# A nanobody against a 4-oxalocrotonate tautomerase-like protein

The target is a 4-oxalocrotonate tautomerase-like domain-containing protein from Gammaproteobacteria, possibly represented here by a single domain.

Target sequence: MPVIRITLTGEQPTPSQYRDLQQETTRLMAEVMAKRPAVTVVLVQSLPAMAWSIGGSVLDGLQRGAQVEIMVTAGTNSAQEKAAMIDATYKMLDDSLGPLPEASYVVIHEIAADAWGYGGVTQQARQGLSAAL

The binder is a nanobody of 122 residues, numbered sequentially along the chain rather than by an antibody scheme.

Starting sequence: QVQLVESGGGSVQAGGSLRLSCAASGSNFIISTMGWYRQAPGKQRELVAAIARRGFPVYADFVKGRFTISRDNAKNTVYLQMNSLKPEDTAVYYCKAKAYSVVPFSGIDSYWGQGTQVTVSS

Modelled complex:
Amino acid sequence: MPVIRITLTGEQPTPSQYRDLQQETTRLMAEVMAKRPAVTVVLVQSLPAMAWSIGGSVLDGLQRGAQVEIMVTAGTNSAQEKAAMIDATYKMLDDSLGPLPEASYVVIHEIAADAWGYGGVTQQARQGLSAAL
Amino acid sequence: QVQLVESGGGSVQAGGSLRLSCAASGSNFIISTMGWYRQAPGKQRELVAAIARRGFPVYADFVKGRFTISRDNAKNTVYLQMNSLKPEDTAVYYCKAKAYSVVPFSGIDSYWGQGTQVTVSS
């Protein structure tokens, strides 16, 4: 159900850093957001260092920039779960990539159930077609 | 709370070596990033090296392979091996750690040691 995009800058992650980010993000989505691992997608991408600024200044070479966007179906997570996920995700990023700037964002996009899906089927159809009948 | 205890500072002749240690203590905390900063008289505090709990180390450009940071996660201890020391390396060296509680919603905090003097004579 969830799609997570991790955007980085700084030195290119090693293969073990990619695996660590992907595995830890999947675990957090299951434990904190109650999302099924089997359909959790984690994408990791990089930007050039000059493409990333905080306060109008490009990051120095000692800090890695990181940002996370989390897509979930609207109404499937509480405010407490979202706050816990934002907290846990920042800690996971710092554990794996640190030192990070404080201005490392975790954004949760809540998408209407009829506006996305996997396997060619909307989330609305997976959730409510049988229940609505 | 997390407490940091630094050791290993002192005086050495140029070209010499020192090894700094910093042990973090506390209960129910995970120590995330650990590192070393330095501050020379009249200058701003600057990062020397840092190492994430599960990541690779990063170094300031002025290190140029002379210093090596390492950590022992079982002991929550970070080390800085400083080789080929120069008089311009003279500074107070501070240990920094970022740490968080195992309890959710705890946030992440930074902790500093009291500093250890490193003096390199020409």
């Amino acid at each position: 159900m969830p799609v997570i995009r991790i955007t980085l800058t700084g030195e290119q992650p090693t293969p073990s850093q990619y695996r660590d980010l992907q595995q830890e993000t999947t675990r957090l989505m299951a434990e904190v957001m109650a999302k099924r691992p089997a359909v959790t997608v984690v994408l990791v991408q990089s930007l050039p260092a000059m493409a990333w600024s905080i306060g109008g200044s490009v990051l120095d070479g000692l800090q890695r920039g990181a940002q996370v966007e989390i897509m979930v179906t609207a109404g499937t997570n509480s405010a407490q779960e979202k706050a816990a996920m934002i907290d846990a995700t920042y800690k996971m990023l710092d554990d794996s990539l640190g030192p990070l700037p404080e201005a490392s964002y975790v954004v949760i996009h809540e998408i209407a159930a009829d506006a996305w899906g996997y396997g060619g089927v909307t989330q609305q159809a997976r959730q409510g077609l049988s229940a609505a009948l | 709370q997390v407490q940091l205890v630094e050791s290993g500072g002192g005086s050495v002749q140029a070209g010499g070596s020192l090894r700094l240690s910093c042990a973090a203590s506390g209960s129910n905390f995970i120590i995330s990033t650990m590192g070393w900063y330095r501050q020379a008289p009249g200058k701003q505090r600057e990062l020397v090296a840092a190492i994430a709990r599960r990541g690779f180390p990063v170094y300031a450009d002025f290190v140029k392979g002379r210093f090596t940071i390492s950590r022992d996660n079982a002991k929550n201890t970070v080390y800085l091996q400083m080789n080929s020391l120069k008089p311009e390396d003279t500074a107070v060296y501070y240990c920094k750690a970022k740490a968080y509680s195992v309890v959710p919603f705890s946030g992440i905090d930074s902790y500093w040691g009291q500093g250890t003097q490193v003096t390199v004579s020409s």

The site on the target includes a helical stretch bearing Asp87, Tyr90, Lys91, Asp94 and Asp95, followed by a loop through Gly98 and Pro99. Gln17, Asp20 and Glu24 contribute further helical surface, and Leu62 and Arg64 lie in a loop.

Every structure and effect described here is computed by modelling the complex, not measured. Each step makes one mutation in the parent sequence, meaning the best design so far.

## Step 1: T33I

The binder's Thr33, in CDR1, hydrogen-bonds to target Asp94 and rests against Pro99. Compared with the parent sequence, T33I produces much looser predicted binding. No reliable binding pose emerges. Isoleucine keeps the branched shape but lacks the hydroxyl, so the bond to Asp94 probably matters, although added bulk may contribute.

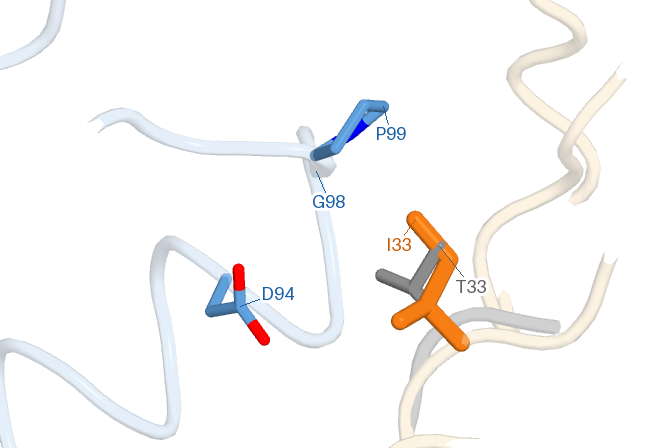
T33I near target Asp94, Gly98 and Pro99, with the old side chain gray, the new one orange and target residues blue. Dashes in these pictures mark polar contacts in a single prediction; the text counts only contacts that most of the models share.

## Step 2: A52G

Ala52, in CDR2, sits against target Gly98. Variant A52G shows a loss in predicted affinity. The glycine only grazes target Asp95, suggesting that the alanine methyl fills a small space against the target's loop.

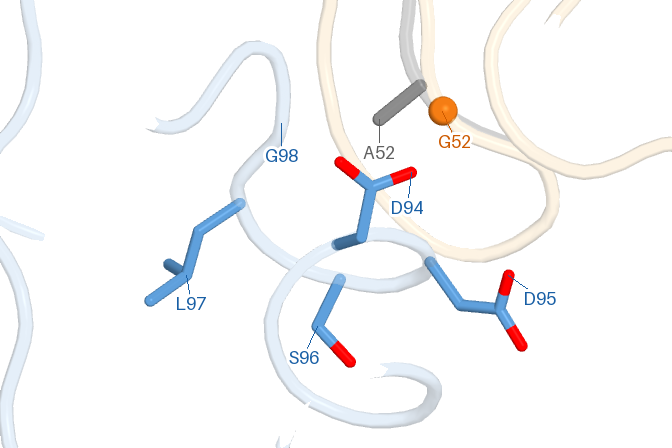
A52G beside target residues Asp94 through Gly98.

## Step 3: Y100E

Tyr100, in CDR3, lies against target Lys91 and Asp95 and hydrogen-bonds to the latter. If Y100E goes ahead, the parent sequence is expected to remain by far the better binder. The variant cannot be placed with confidence. Glutamate might pair with Lys91, but it sacrifices the ring and probably repels Asp95.

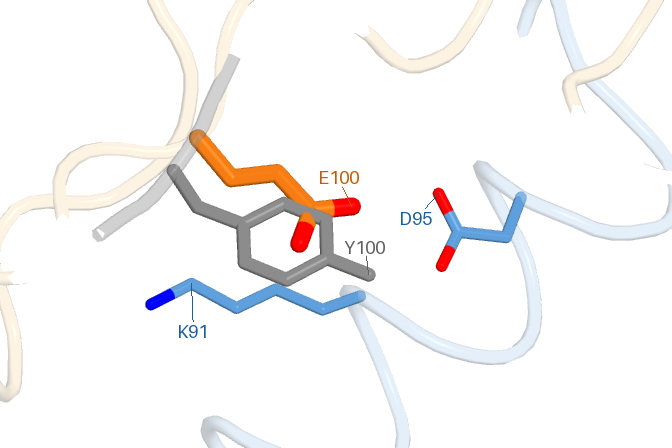
Y100E with target Lys91 and Asp95.

## Step 4: S32D

Ser32, in CDR1, hydrogen-bonds to target Asp94 and Asp95, including the backbone of Asp95. S32D appears highly detrimental to predicted binding. The model finds no convincing arrangement, plausibly because a small hydrogen-bond donor has become a carboxylate facing an acidic pair.

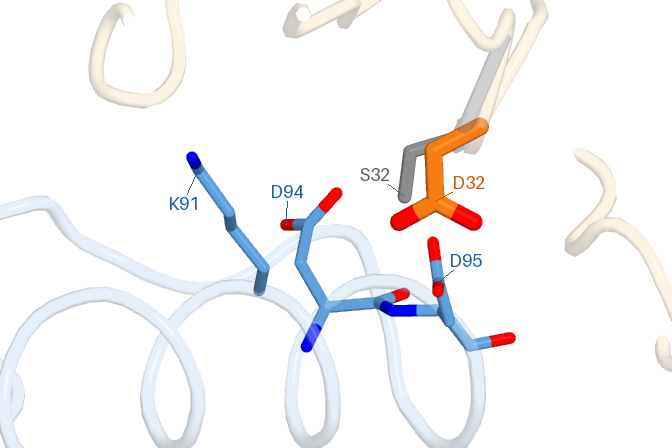
S32D laid onto the earlier design's pose, with target Lys91, Asp94 and Asp95.

## Step 5: S32V

Valine is the next replacement for Ser32, the hydrogen-bonding partner of target Asp94 and Asp95. Relative to the parent sequence, S32V gives far weaker modelled binding. Again the pose is uncertain. Valine is neutral, so charge repulsion cannot explain both results, whereas loss of the hydroxyl could.

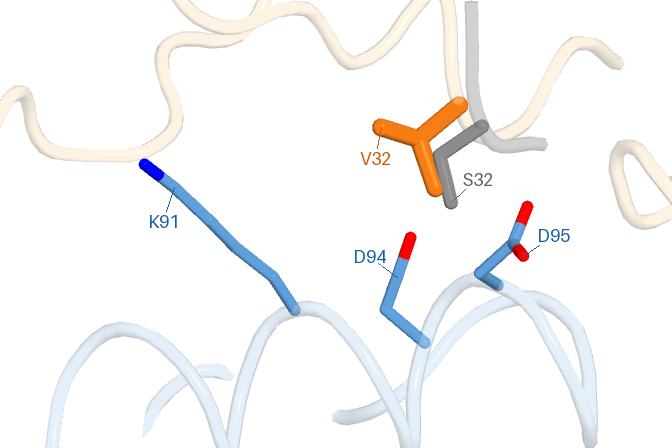
S32V with target Lys91, Asp94 and Asp95.

## Step 6: G107E

Gly107, in CDR3, lightly brushes target Asp87 and Lys91. Variant G107E shows essentially no change in computed affinity. The glutamate finds no lasting partner. Elsewhere, the binder's CDR2 gains contact with target Ser96 and Leu97, while Ser32 loses its bond to the Asp95 backbone and Thr33 and Lys98 lose contacts with Asp94. These shifts may cancel, and the parent sequence stays.

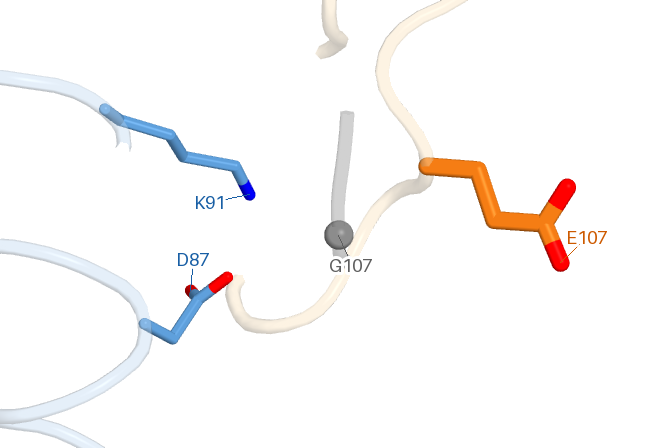
G107E with target Asp87 and Lys91.

## Step 7: S32I

Isoleucine now replaces Ser32 and its hydroxyl bonds to target Asp94 and Asp95. With S32I, the parent sequence is predicted to be much the stronger binder. No dependable pose results. Aspartate, valine and isoleucine are all larger than serine and lack its hydroxyl, so the position seems to need a compact donor.

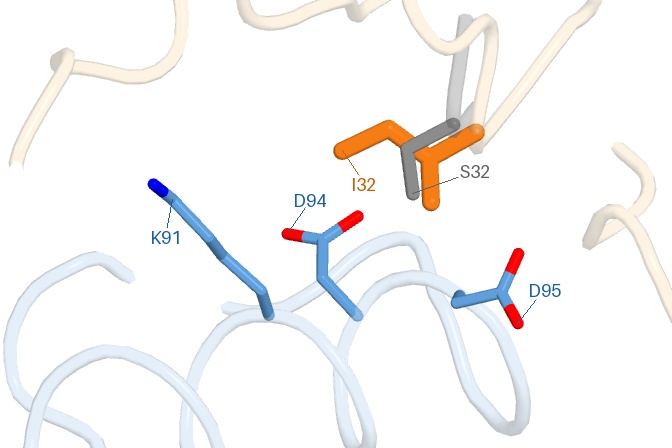
S32I with target Lys91, Asp94 and Asp95.

## Step 8: A52L

Leucine enlarges the side chain of Ala52, which meets target Gly98. A52L appears severely detrimental to modelled binding. The complex has no trustworthy geometry. Together with the glycine result, this suggests a shallow space that a methyl fills and a leucine overcrowds.

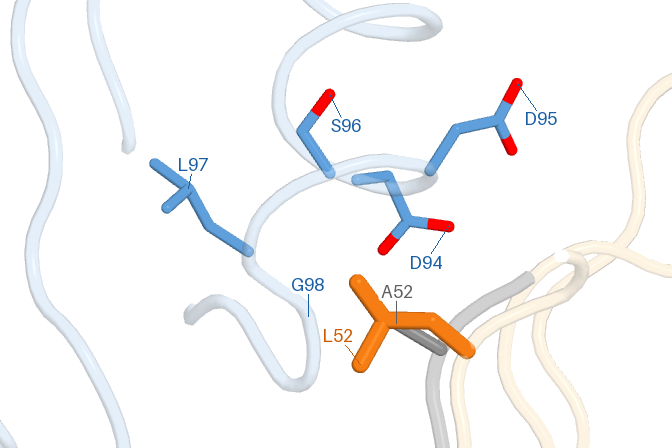
A52L beside target residues Asp94 through Gly98.

## Step 9: R54K

Arg54, in CDR2, forms salt bridges with target Asp20 and Asp95, touches Glu24 and hydrogen-bonds to Ser96. Its backbone also bonds to that of Asp95. Compared with the parent sequence, R54K produces tighter predicted binding, and the mutation is carried forward.

Of those contacts, Lys54 keeps only the backbone bond in this model. The binder's Thr33 gains a backbone hydrogen bond to target Asp94 and contact with Gly98, while Lys98 loses some packing against Asp94. The slimmer cation may let CDR1 settle more closely, though the contacts do not fully explain the gain.

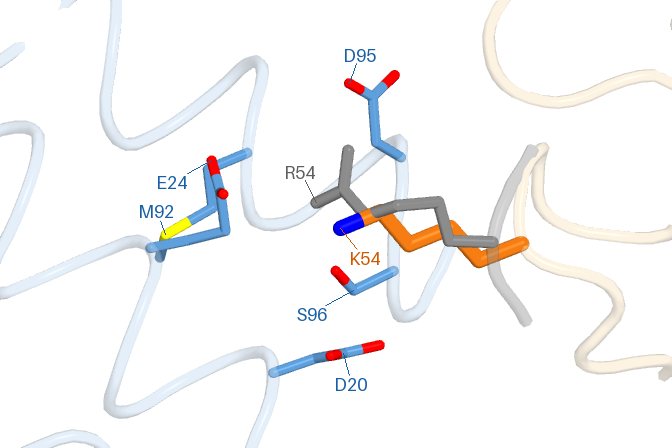
R54K with target Asp20, Glu24, Met92, Asp95 and Ser96.

## Step 10: Y59R

Tyr59, in CDR2, makes only glancing contact with target Leu62. Variant Y59R has about the same predicted affinity and is not kept. Arginine is equally peripheral, although the neighbouring binder residue Ala60 now meets Leu62. The added charge apparently finds no partner.

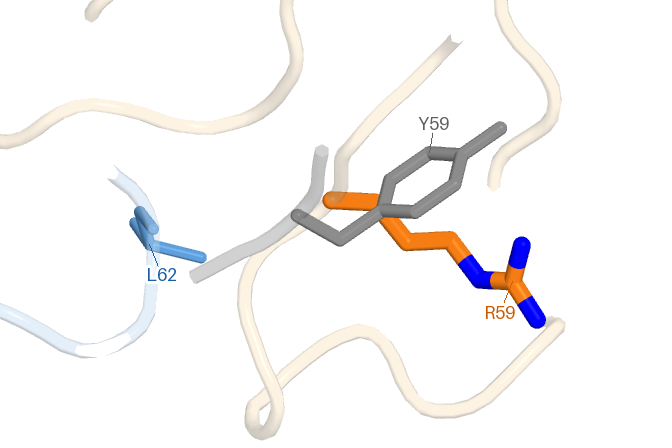
Y59R with target Leu62.

## Step 11: G107S

In the current parent sequence, the backbone of Gly107 hydrogen-bonds to target Asp87. If G107S goes ahead, the parent sequence is expected to remain the better binder.

Ser107 holds no stable contact. Nearby CDR3 residues gain contacts with target Asp87 and Lys91, but the binder's Ser32 loses its bonds to Asp95 and Thr33 its backbone bond to Asp94. A side chain here may shift the loop at CDR1's expense. Glutamate was tolerated, but in a parent that lacked the Gly107 bond.

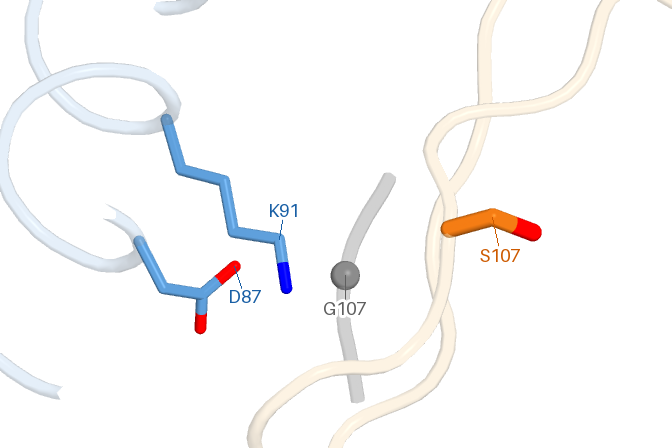
G107S with target Asp87 and Lys91.

## Step 12: I51L

Ile51, in CDR2, has no persistent contact with the target. I51L appears inconsequential for predicted binding and is set aside. Leucine also stays clear. The binder's Ser32 gains a bond to the backbone of target Asp94, and Phe56 trades contact with Arg64 for Thr14. Swapping isomers away from the interface probably changes little overall.

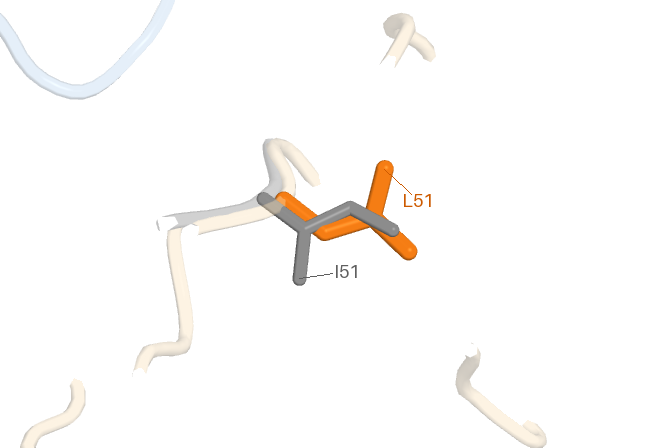
I51L, with no target residue close enough to be drawn.

## Step 13: F105G

Phe105, in CDR3, leans on target Ala83 and Ala84. Against the parent sequence, F105G produces tighter computed binding and is carried forward.

The contact with the alanines disappears, and Gly105 hydrogen-bonds through its backbone to target Asp87. Phe105 made such a bond in the starting design, so it is not unique to glycine. Removing the ring may simply let a more flexible loop lie comfortably along the helix.

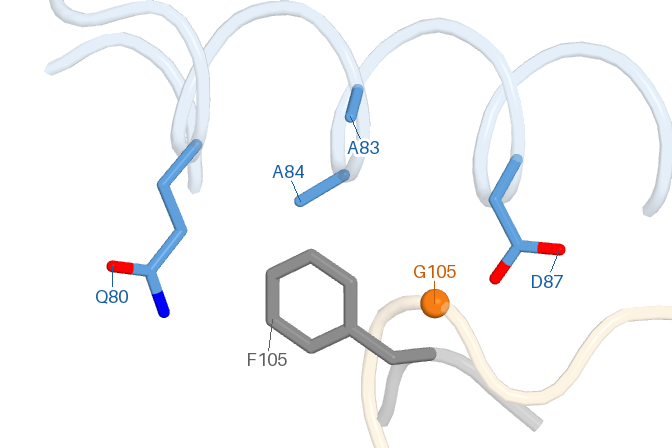
F105G with target Gln80, Ala83, Ala84 and Asp87.

## Step 14: Y59M

Methionine replaces Tyr59, which still only skims target Leu62. Variant Y59M shows no appreciable change in predicted affinity and is not adopted. Its contact is just as faint. Aromatic, charged and flexible nonpolar side chains fare alike here, suggesting that the position contributes little.

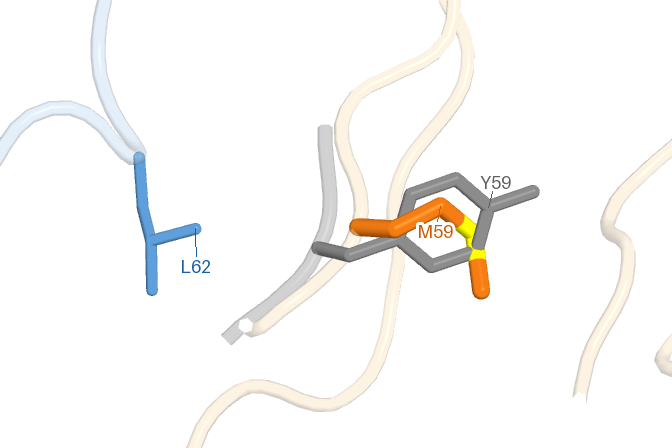
Y59M with target Leu62.

## Step 15: P57A

Pro57, in CDR2, lies at the edge of contact with target Arg64. With P57A, the parent sequence is predicted to remain the stronger binder. Ala57 has no regular partner, while the binder's Lys98 gains a bond to the backbone of target Leu100. These contacts do not explain the loss; proline's rigid ring may help hold CDR2 in shape.

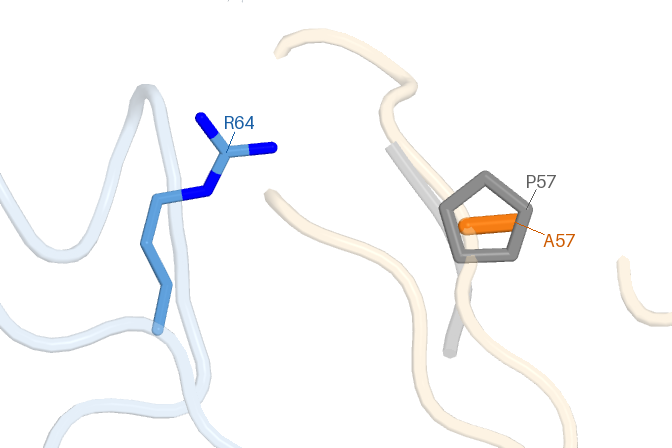
P57A with target Arg64.

## Step 16: F56L

Phe56, in CDR2, nestles among target Glu11, Gln17, Arg64 and Leu97, and its backbone bonds to Arg64. F56L appears neutral for modelled binding and is not retained. Leucine keeps the packing against Arg64 and Leu97 but loses the rest, while the binder's Lys54 gains contact with target Ser96. A smaller hydrophobic group seems sufficient.

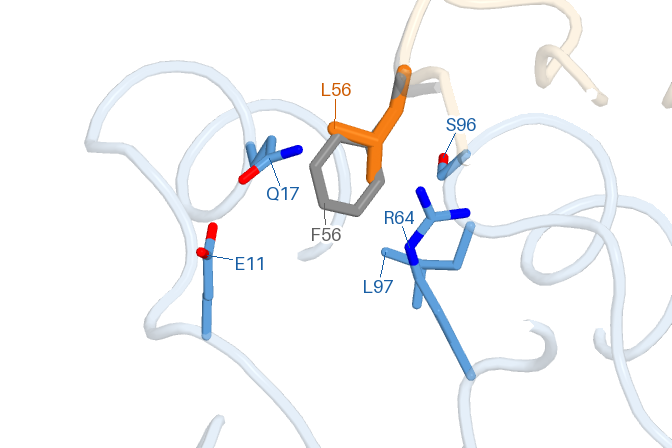
F56L with target Glu11, Gln17, Arg64, Ser96 and Leu97.

## Step 17: G107T

Threonine replaces Gly107, whose backbone bonds to target Asp87. Compared with the parent sequence, G107T produces much looser predicted binding.

Thr107 makes no lasting contact. The binder's Ser106 gains a backbone bond to target Lys91, but Ser32 loses its bond to the Asp95 backbone, Thr33 its backbone bond to Asp94, and Lys54 its packing against Asp20. The pattern resembles that of serine, and branching near the backbone may aggravate the shift. Size alone is an unlikely cause, given the earlier tolerance of glutamate.

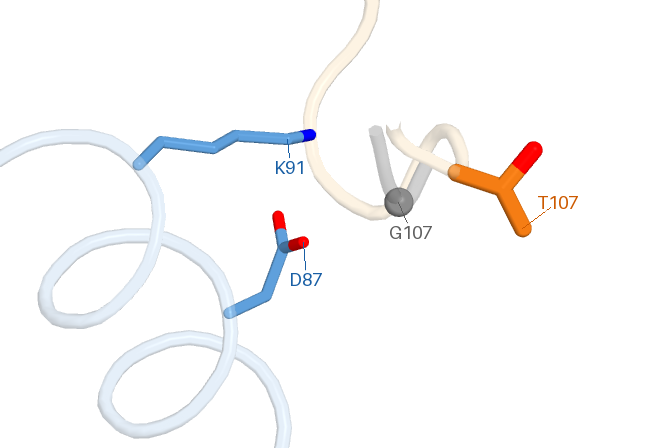
G107T with target Asp87 and Lys91.

## The resulting design

The best design carries R54K and F105G. It is predicted to bind far better than the starting sequence, with a confidently modelled interface in which Lys54 forms a salt bridge to target Asp20.

Final sequence: QVQLVESGGGSVQAGGSLRLSCAASGSNFIISTMGWYRQAPGKQRELVAAIARKGFPVYADFVKGRFTISRDNAKNTVYLQMNSLKPEDTAVYYCKAKAYSVVPGSGIDSYWGQGTQVTVSS

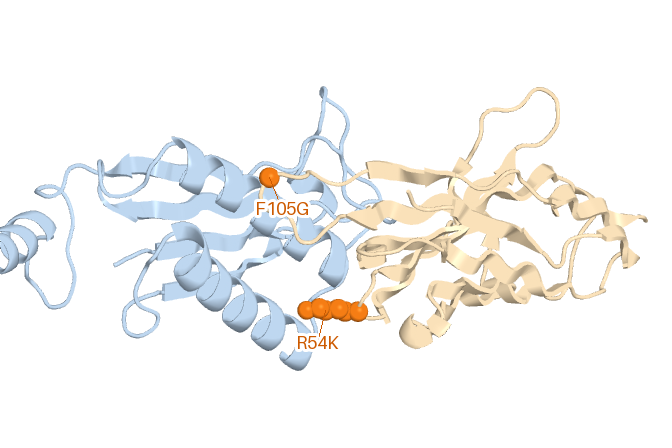
The final complex, with the target pale blue, the binder pale orange and the mutated positions as orange spheres.

## What the target wants from a binder

The predictions favor a binder organized around target Asp94 and Asp95. Hydroxyl-bearing Ser32, Thr33 and Tyr100 hydrogen-bond to this pair, and every acidic or aliphatic replacement tried there sharply weakens predicted binding. The binder's Arg53 and Lys98 add salt bridges and Ile108 covers target Tyr90, though these positions are untested.

In CDR2, the predictions favor alanine at 52, where both smaller and larger residues do worse, lysine over arginine at 54, and proline at 57. Position 56 accepts either phenylalanine or leucine, and positions 51 and 59 tolerate the mutations tried. In CDR3, they favor glycine at 105 and 107, with the backbone bonding to target Asp87. The changes to avoid are removing hydroxyls or adding negative charge opposite the aspartate pair, crowding position 52, and placing serine or threonine at 107.